# Binding a Mixed Oily and Charged Surface on a Transglutaminase-like Protein

A surface that mixes hydrophobic side chains with lysines, arginines and exposed backbone poses a chemical problem: a binder must cover the oily parts without leaving the polar ones unpartnered. Here that surface belonged to a transglutaminase-like domain-containing protein from Flavobacterium, and the binder was an 84-residue miniprotein. All structures and outcomes below were predicted by a model, not measured.

Target sequence: MTKDEINLILKRRIKNGDEFNHLIEKPKNQKVKLQSGDTFYSVSIMSKWAKTFYKQVAKLSLILKGNTIKETCDKVHYFLFYDIQYQADGVTQNIRSPANSWFNRRDGIDCKSYSIFASCVLLNLGIKHYIRQIKQPNFNPKQYTHVYVVVPNNQVSGKLEDGYCVIDGTVQSNKEPNYTDKKDVFMSLKLPHIGLNCPAPKKGLKGTPRKTKRSTTIKKSSNQTRERFPF

Starting binder: MGLNHRLKVTTSKEDGIATADIEVTDLDTGEVGTATIVADGNIQTLKYYNPDGNLQLTLENEFGDDATDDDRQIIYDFFLDVLL

The two are predicted to dock like this:
Amino acid sequence: MTKDEINLILKRRIKNGDEFNHLIEKPKNQKVKLQSGDTFYSVSIMSKWAKTFYKQVAKLSLILKGNTIKETCDKVHYFLFYDIQYQADGVTQNIRSPANSWFNRRDGIDCKSYSIFASCVLLNLGIKHYIRQIKQPNFNPKQYTHVYVVVPNNQVSGKLEDGYCVIDGTVQSNKEPNYTDKKDVFMSLKLPHIGLNCPAPKKGLKGTPRKTKRSTTIKKSSNQTRERFPF
Amino acid sequence: MGLNHRLKVTTSKEDGIATADIEVTDLDTGEVGTATIVADGNIQTLKYYNPDGNLQLTLENEFGDDATDDDRQIIYDFFLDVLL
């Protein structure tokens, strides 16, 4: 399916939305363009972006809070679908902070940026959730081609087996799309480590959990947090 | 937290363009990846090459004029937090 065909299906009429401008911080960082990398790198960037920028929508999150998990998910979905335009990314993937998505909402965003926005709202509300990436039977079934947010109904356990809500701002229905495979990433203030050679799991090997130790036993080049990039 | 790694970072600035060359060694496996970050005004571009020598990740970010020096570390911090 071409970019133009996807846009024809998913573009919609959106509201003006200017009444929300005061509830969203203006962006200091525009967006990240991911010009190469697989879906796993995309979700890792999404986790970093959501963790870094979620406060941009702190005030908006209070307006979108409902009385139940389901009501909150429905309000977030409604806002995303009706106030932010869809635009399919091309070869270059655009990964936006929520403020960047909002202030460019008429140009449009895709599933990654919708998911970051939803995740940022939920982080402000202290709601456990996952970013779910899926393989779709009607697209390239060997690749993860879509991403959205799932929110467990049981916020005490945080487990999805007791039911969950979907937030997918790319479609009018909060109904979960069909998929042949999925991966869920728990949204947390700690980022997942992906390793030097881990764009995708290799056949016959599972992804190895990160070691949690910090190495201080080497000569670090002095350089992680001490040597600032000279821009 | 990251894996057990060594970073070697070499920085330079020439004609208003800043560059960081980053060598990352996984001390458990001995594998070495490399990255380059180029800052040209408000545009920063990161390229990461895996130990097999393949370009594995290209990032570009545009900053607003009001971004602070701390804000402008986000691509470098992303590389450290996500890859390591």
């Amino acid at each position: 399916m071409t970019k133009d065909e996807i846009n024809l299906i998913l573009k919609r009429r959106i509201k003006n939305g200017d009444e929300f401008n005061h509830l969203i911080e203006k962006p200091k960082n525009q967006k990240v363009k991911l010009q190469s990398g697989d879906t796993f790198y995309s979700v890792s960037i999404m986790s970093k972006w959501a963790k870094t920028f979620y406060k941009q929508v702190a005030k908006l999150s209070l307006i979108l809070k409902g009385n139940t998990i389901k009501e909150t998910c429905d309000k977030v979905h409604y806002f995303l679908f009706y106030d932010i335009q869809y635009q399919a990314d091309g070869v270059t993937q655009n990964i936006r902070s929520p403020a960047n998505s909002w202030f460019n909402r008429r140009d449009g965003i895709d599933c990654k940026s919708y998911s970051i926005f939803a995740s940022c709202v939920l982080l402000n509300l202290g709601i456990k959730h996952y970013i779910r990436q899926i393989k779709q039977p009607n697209f390239n079934p060997k690749q993860y081609t879509h991403v959205y947010v799932v929110v467990p109904n049981n916020q005490v356990s945080g487990k999805l087996e007791d039911g969950y809500c979907v937030i997918d701002g790319t479609v009018q229905s909060n109904k979960e799309p069909n998929y042949t495979d999925k991966k869920d990433v728990f949204m947390s203030l700690k980022l997942p480590h992906i390793g030097l050679n881990c764009p995708a799991p290799k056949k016959g090997l599972k992804g190895t959990p990160r070691k949690t130790k910090r190495s201080t036993t080497i000569k670090k080049s002095s350089n992680q947090t001490r040597e600032r990039f000279p821009f | 937290m990251g894996l057990n790694h060594r970073l070697k970072v070499t920085t330079s600035k020439e004609d208003g363009i800043a560059t960081a060359d980053i060598e990352v060694t996984d001390l458990d496996t001995g594998e070495v990846g490399t990255a380059t970050i180029v800052a040209d005004g408000n545009i920063q571009t990161l390229k990461y090459y895996n130990p097999d020598g393949n370009l594995q990740l290209t990032l570009e970010n545009e900053f607003g004029d009001d971004a602070t020096d701390d804000d402008r570390q986000i691509i470098y911090d992303f590389f450290l937090d996500v890859l390591l």

Each mutant was compared with its parent, the best design up to that point. Mutated residues belong to the binder, and the partners they touch belong to the target.

## 1. Y48F, N50Q, L57S and F78Q

Binder Y48 hydrogen-bonded to the backbone of target L196, which N50 only grazed. L57 lay against L34 and Y41, and F78 against I45 and K48. With these mutations, engagement was predicted to be severely impaired. No reliable pose emerged, but making two hydrophobic contact residues polar was a plausible cause.

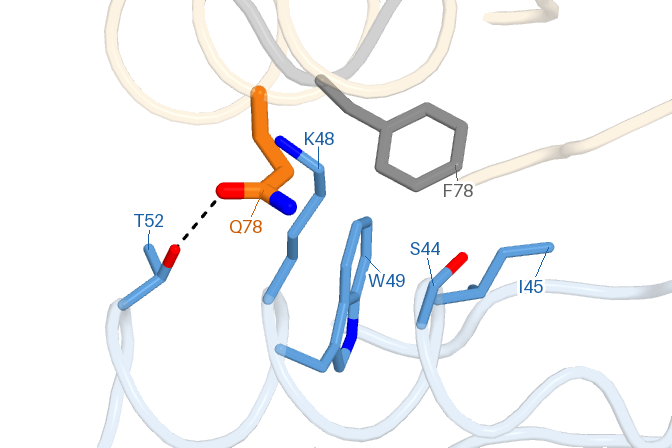
F78Q beside target I45, K48 and W49, with the old side chain gray, the new one orange and target residues blue. Dashes in these pictures mark polar contacts in a single prediction; a bond that most other predictions lack is treated as absent in the text.

## 2. Q44W and Q56D

Q44 rested on target F229, and Q56 hydrogen-bonded to Y41. This form was predicted to grip far more tightly and became the parent. W44 reached both F229 and F231, while D56 kept Y41 and added a backbone hydrogen bond with G37. The pose shifted, pairing binder L7 with target I218. Wider aromatic contact and extra backbone pairing probably helped, though neither mutation was tested alone.

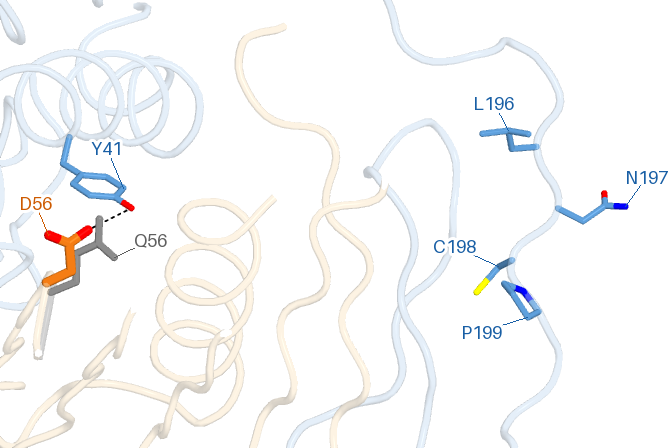
Q56D with target Y41, L196 and N197.

## 3. T11V, S12T, T58I and L80I

T11 touched target F229 and P230, S12 touched K213, T58 hydrogen-bonded to S36, and L80 leaned on R226. Relative to the parent, predicted binding deteriorated. V11 traded F229 for F231, T12 moved to K211, and I80 to I218. I58 lost the hydrogen bonds to S36, which oily contact may not have repaid.

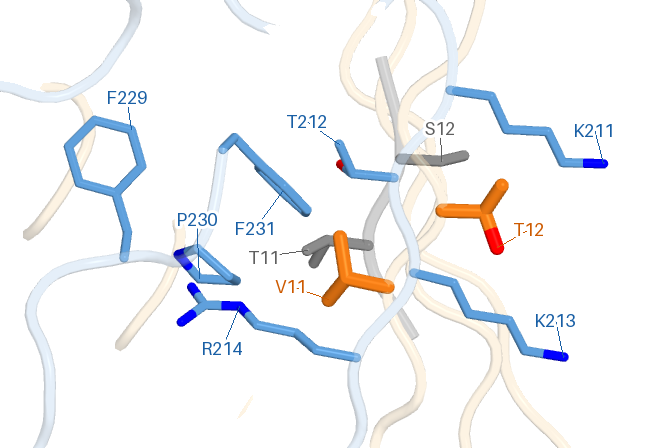
T11V and S12T with target K211, K213, F229 and P230.

## 4. I43T and G64F

I43 had no lasting partner, and G64, in a loop, brushed target K28 and N29. Engagement was predicted to be roughly preserved, and the parent stayed. F64 covered P27, K28 and N29, while binder Q73 lost target F231. The gain and loss may have cancelled.

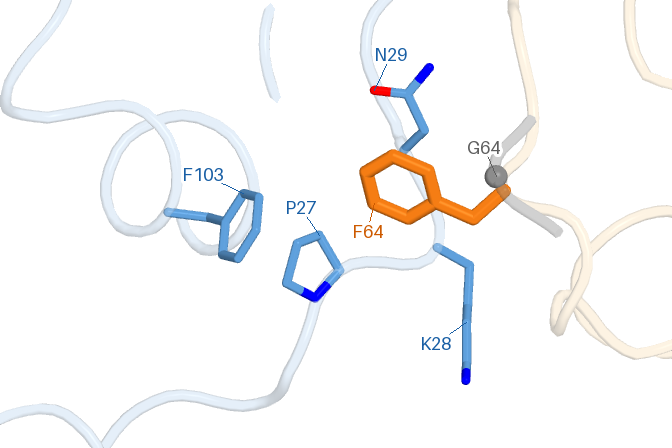
G64F with target P27, K28 and N29.

## 5. I75F and F78W

On the binder's helix, I75 met target W49 and F53, and F78 met K48 and W49. This form had a far weaker modelled grip. F75 touched V32 and W49, and W78 added I45 and T52, but the pose shifted and hydrogen bonds to target K220 and F231 disappeared. The larger rings probably overfilled an already snug interface.

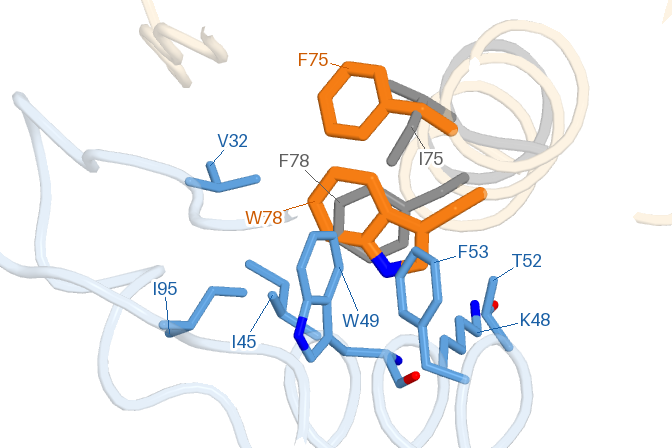
I75F and F78W with target V32, K48, W49 and F53.

## 6. V9A and S12T

In the first strand, V9 paired with the backbone of target T216 and touched I218, while S12 touched K213. Computed binding deteriorated. A9 kept the pairing but lost I218, and T12 had no steady partner. Alanine was probably too short, although S12T, shared with mutant 3, could also have contributed.

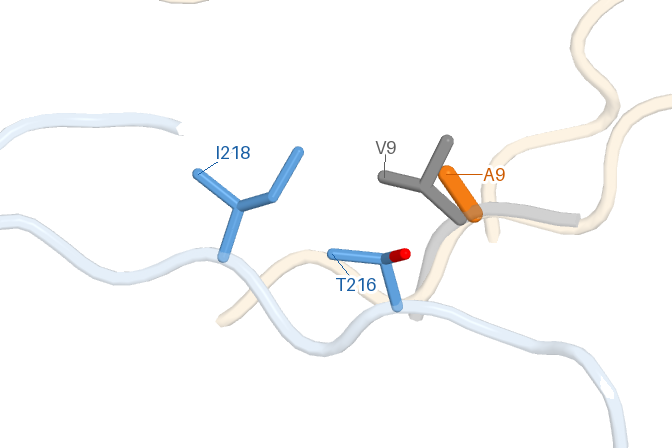
V9A with target T216 and I218, the old binder laid onto the new pose.

## 7. E14W and Q73I

E14 formed a salt bridge with target K211. Q73 sat among R228, F229 and F231, hydrogen-bonding to the F229 backbone. The mutations were predicted to impair engagement. W14 merely skimmed P209 and R210, and I73 retained only packing against F229. The likely cost was the polar bonds that both replacements gave up.

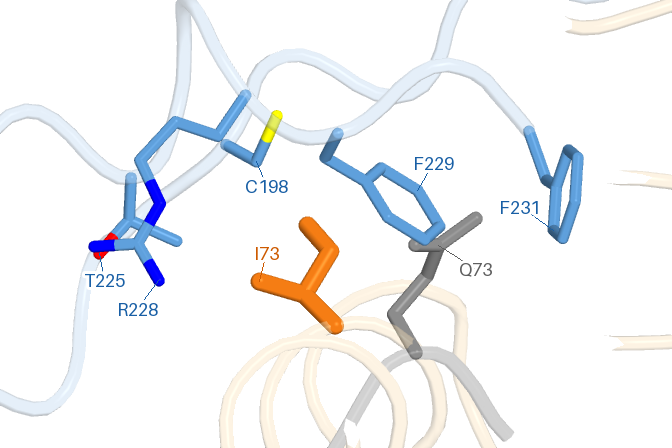
Q73I with target R228, F229 and F231.

## 8. G64Y and F78M

G64 grazed target K28 and N29, and F78 lay on K48 and W49. This form was expected to grip less tightly. Y64 reached P27, K28 and Q30, and M78 added T52. These gains did not explain the decline; perhaps flexible methionine fitted less well than a flat ring.

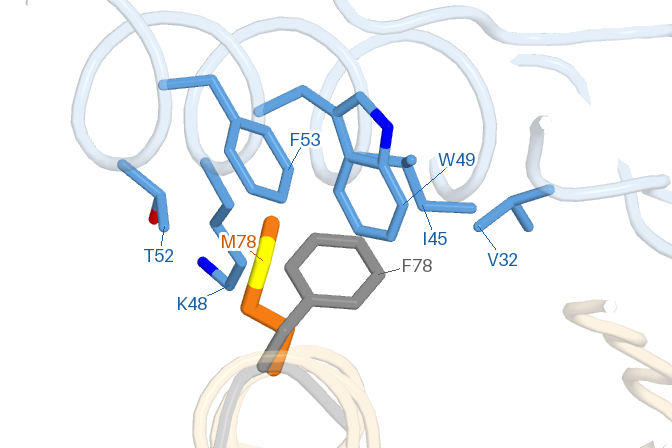
F78M with target K48, W49 and T52.

## 9. E62P and D81H

E62, in the fifth strand, scarcely met target N29 and K31, while D81 formed a salt bridge with R226. Predicted binding deteriorated sharply, and no dependable pose was found. Proline, lacking a backbone NH, may have distorted the strand, and histidine removed the negative charge facing R226.

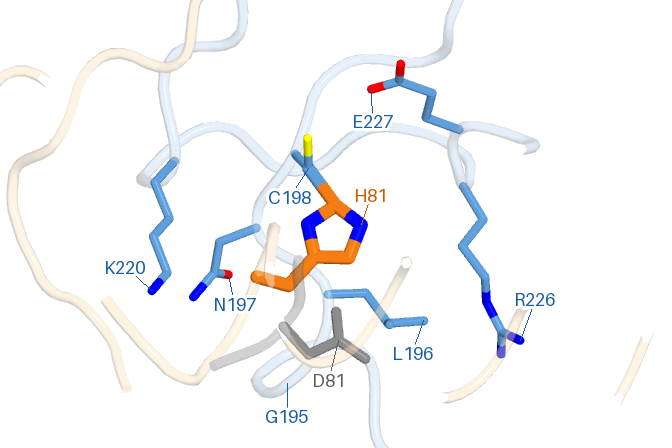
D81H with target K220, R226 and E227.

## 10. K8H, T10Q, A39I and D81W

K8 brushed target T216 and T217, T10 hydrogen-bonded to S215, A39 touched F229, and D81 paired with R226. Engagement was predicted to be greatly impaired. The binder could not be placed with confidence, so crowding at F229 and another loss of the salt bridge were only possible explanations.

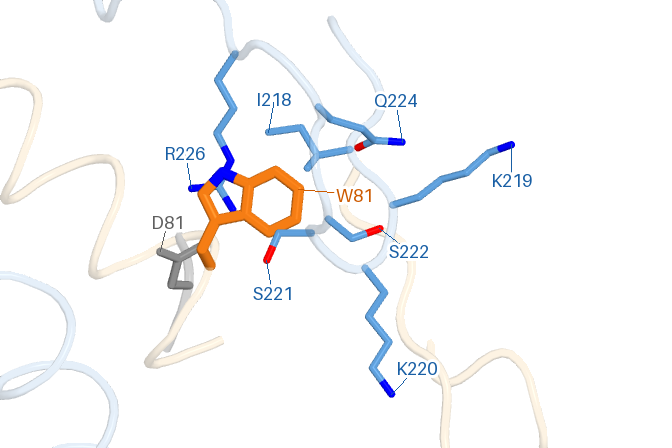
D81W with target K220, Q224 and R226, the mutant laid onto the parent's pose.

## 11. R6E, W44Q, G64F and R72K

R6 touched target T217, W44 covered F229 and F231, G64 grazed K28 and N29, and R72 touched F231. This form was predicted to grip far more tightly and became the parent.

E6 gained a salt bridge with K219, and F64 lay against P27 and Q30 while pairing with the K28 backbone. Q44 and K72 both kept F231. Reversing a positive charge beside a lysine plausibly helped, especially as G64F had brought no net gain in mutant 4, but no mutation was isolated. Tryptophan at position 44 was evidently dispensable here.

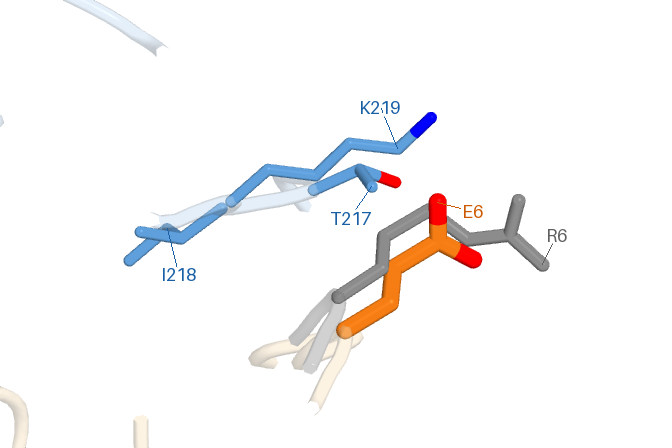
R6E with target T217, I218 and K219.

## 12. F63Y, D69L, Y76A and V82A

F63 touched target N29, and along the helix D69 met F231, Y76 met F229, and V82 met I45. Against the new parent, computed binding deteriorated steeply. Y63 moved to K28, L69 kept F231, A76 touched F229 and F231, and A82 hardly reached I45. Two alanines probably left the helix face underfilled.

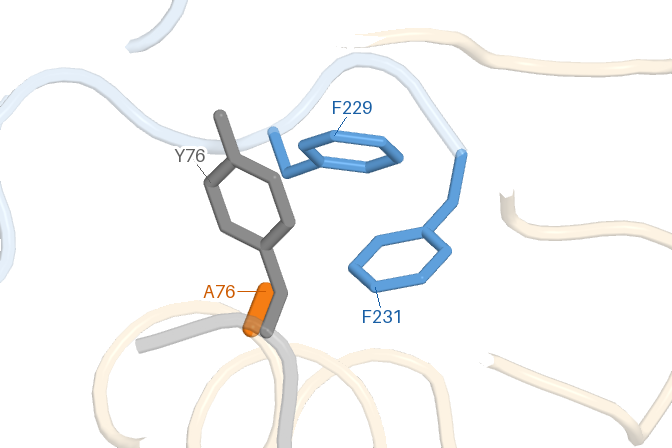
Y76A with target F229 and F231.

## 13. L3K, L57M, E60Q and D70A

L3 and L57 both touched target F40, E60 paired with the K33 backbone, and D70 formed a salt bridge with R228. Engagement was predicted to be badly impaired. K3 left F40, M57 moved to L34 and Y41, and A70 lost R228, while Q60 kept its pairing. Uncovering F40 and breaking the salt bridge were the likely costs.

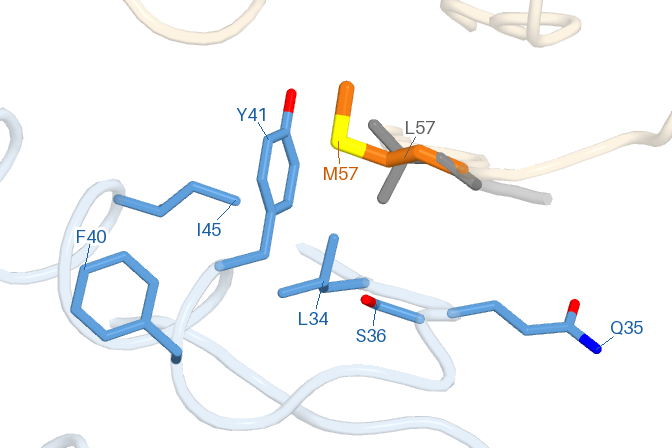
L57M with target L34, F40 and Y41.

## 14. Q44V, E62D, F63Y and L84I

Q44 touched target F231, F63 touched N29, E62 skimmed N29 to K31, and L84 spanned I218 to K220. The modelled grip of this form was weaker. D62 gained a backbone hydrogen bond to N29 and Y63 moved to K28, but V44 nearly lost F231 and I84 kept only packing against K220. The β-branched replacements may have lacked the necessary reach.

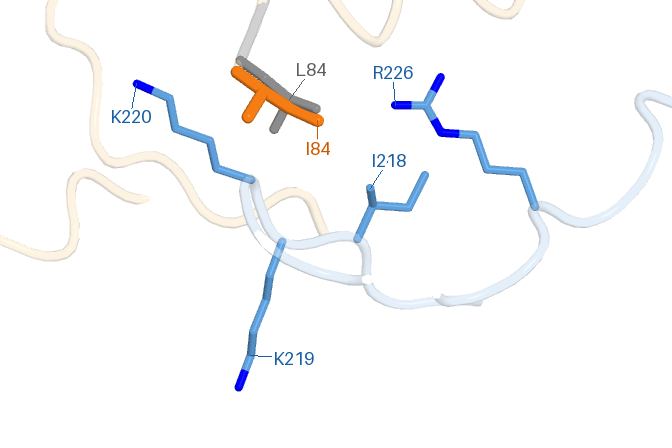
L84I with target I218, K219 and K220.

## 15. Q44F, Y48W, F64H and L80D

Q44 met target F231, Y48 covered T39 and F40, F64 lay on P27 and Q30, and L80 leaned on R226. Predicted binding deteriorated greatly. F44 kept F231, H64 hydrogen-bonded to P27, and D80 formed a salt bridge with R214. However, the pose shifted, and binder L3, H5 and W48 all lost target F40, which probably outweighed the new polar bonds.

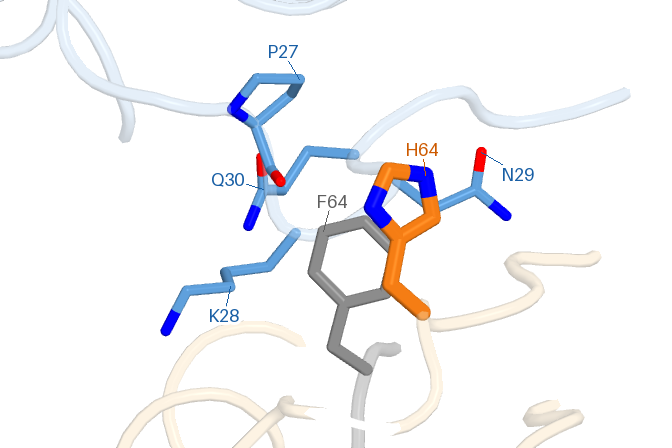
F64H with target P27, K28, N29 and Q30.

## 16. L57Y and E62N

L57 nestled against target S36 and F40, while E62 skimmed N29 to K31. The pair was predicted to impair engagement. N62 gained a backbone hydrogen bond to N29, but Y57 made only glancing contacts, and binder L3 and H5 lost target F40. Tyrosine may have been too bulky for the leucine's niche.

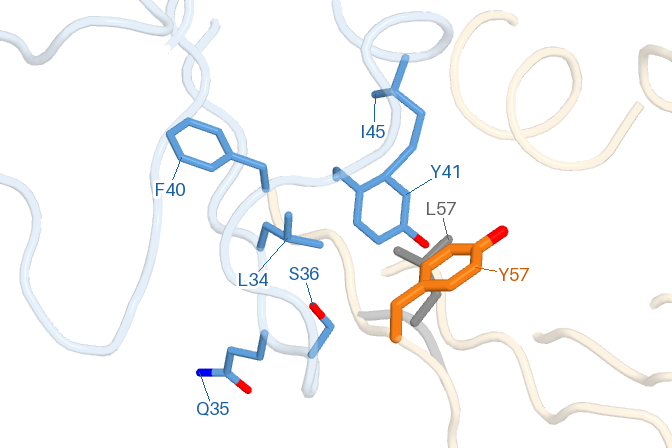
L57Y with target L34, S36 and F40.

## What the predictions favored

The best design was mutant 11, predicted to bind far better than the start. It carried R6E, Q56D, G64F and R72K, with position 44 back at glutamine.

Final binder: MGLNHELKVTTSKEDGIATADIEVTDLDTGEVGTATIVADGNIQTLKYYNPDGNLDLTLENEFFDDATDDDKQIIYDFFLDVLL

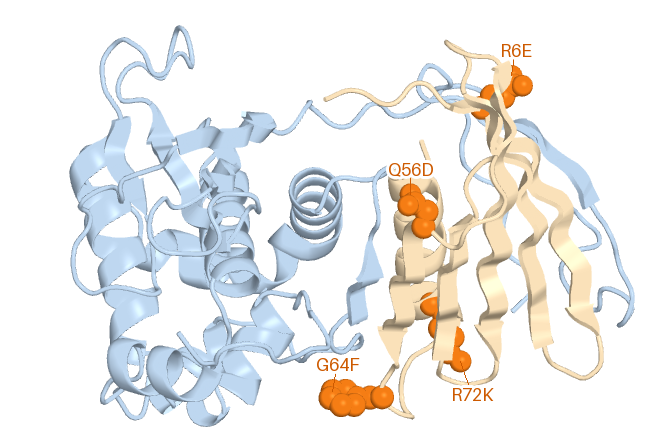
The final complex, with the target pale blue, the binder pale orange and side chains that differ from the start as orange spheres.

The predictions favored backbone pairing along two binder strands: L7, V9 and T11 with target I218, T216 and R214, and D56, T58 and E60 with target G37, Q35 and K33. They also favored well-fitted hydrophobic side chains. Binder L3, Y48 and L57 surrounded target F40, while I75, F78 and V82 covered the target helix bearing I45, W49 and F53. Binder A39, Y76 and the hydrogen-bonding Q73 held target F229, and F64 lay on target P27. Acidic residues at binder positions 6, 70 and 81 complemented target K219, R228 and R226.

Because mutations came in groups, the warnings about single positions remain inferences. The predictions disfavored enlarging binder positions 75 and 78, trimming 9, 76 or 82 to alanine, replacing L57, and removing the polar groups at 58, 70, 73 or 81.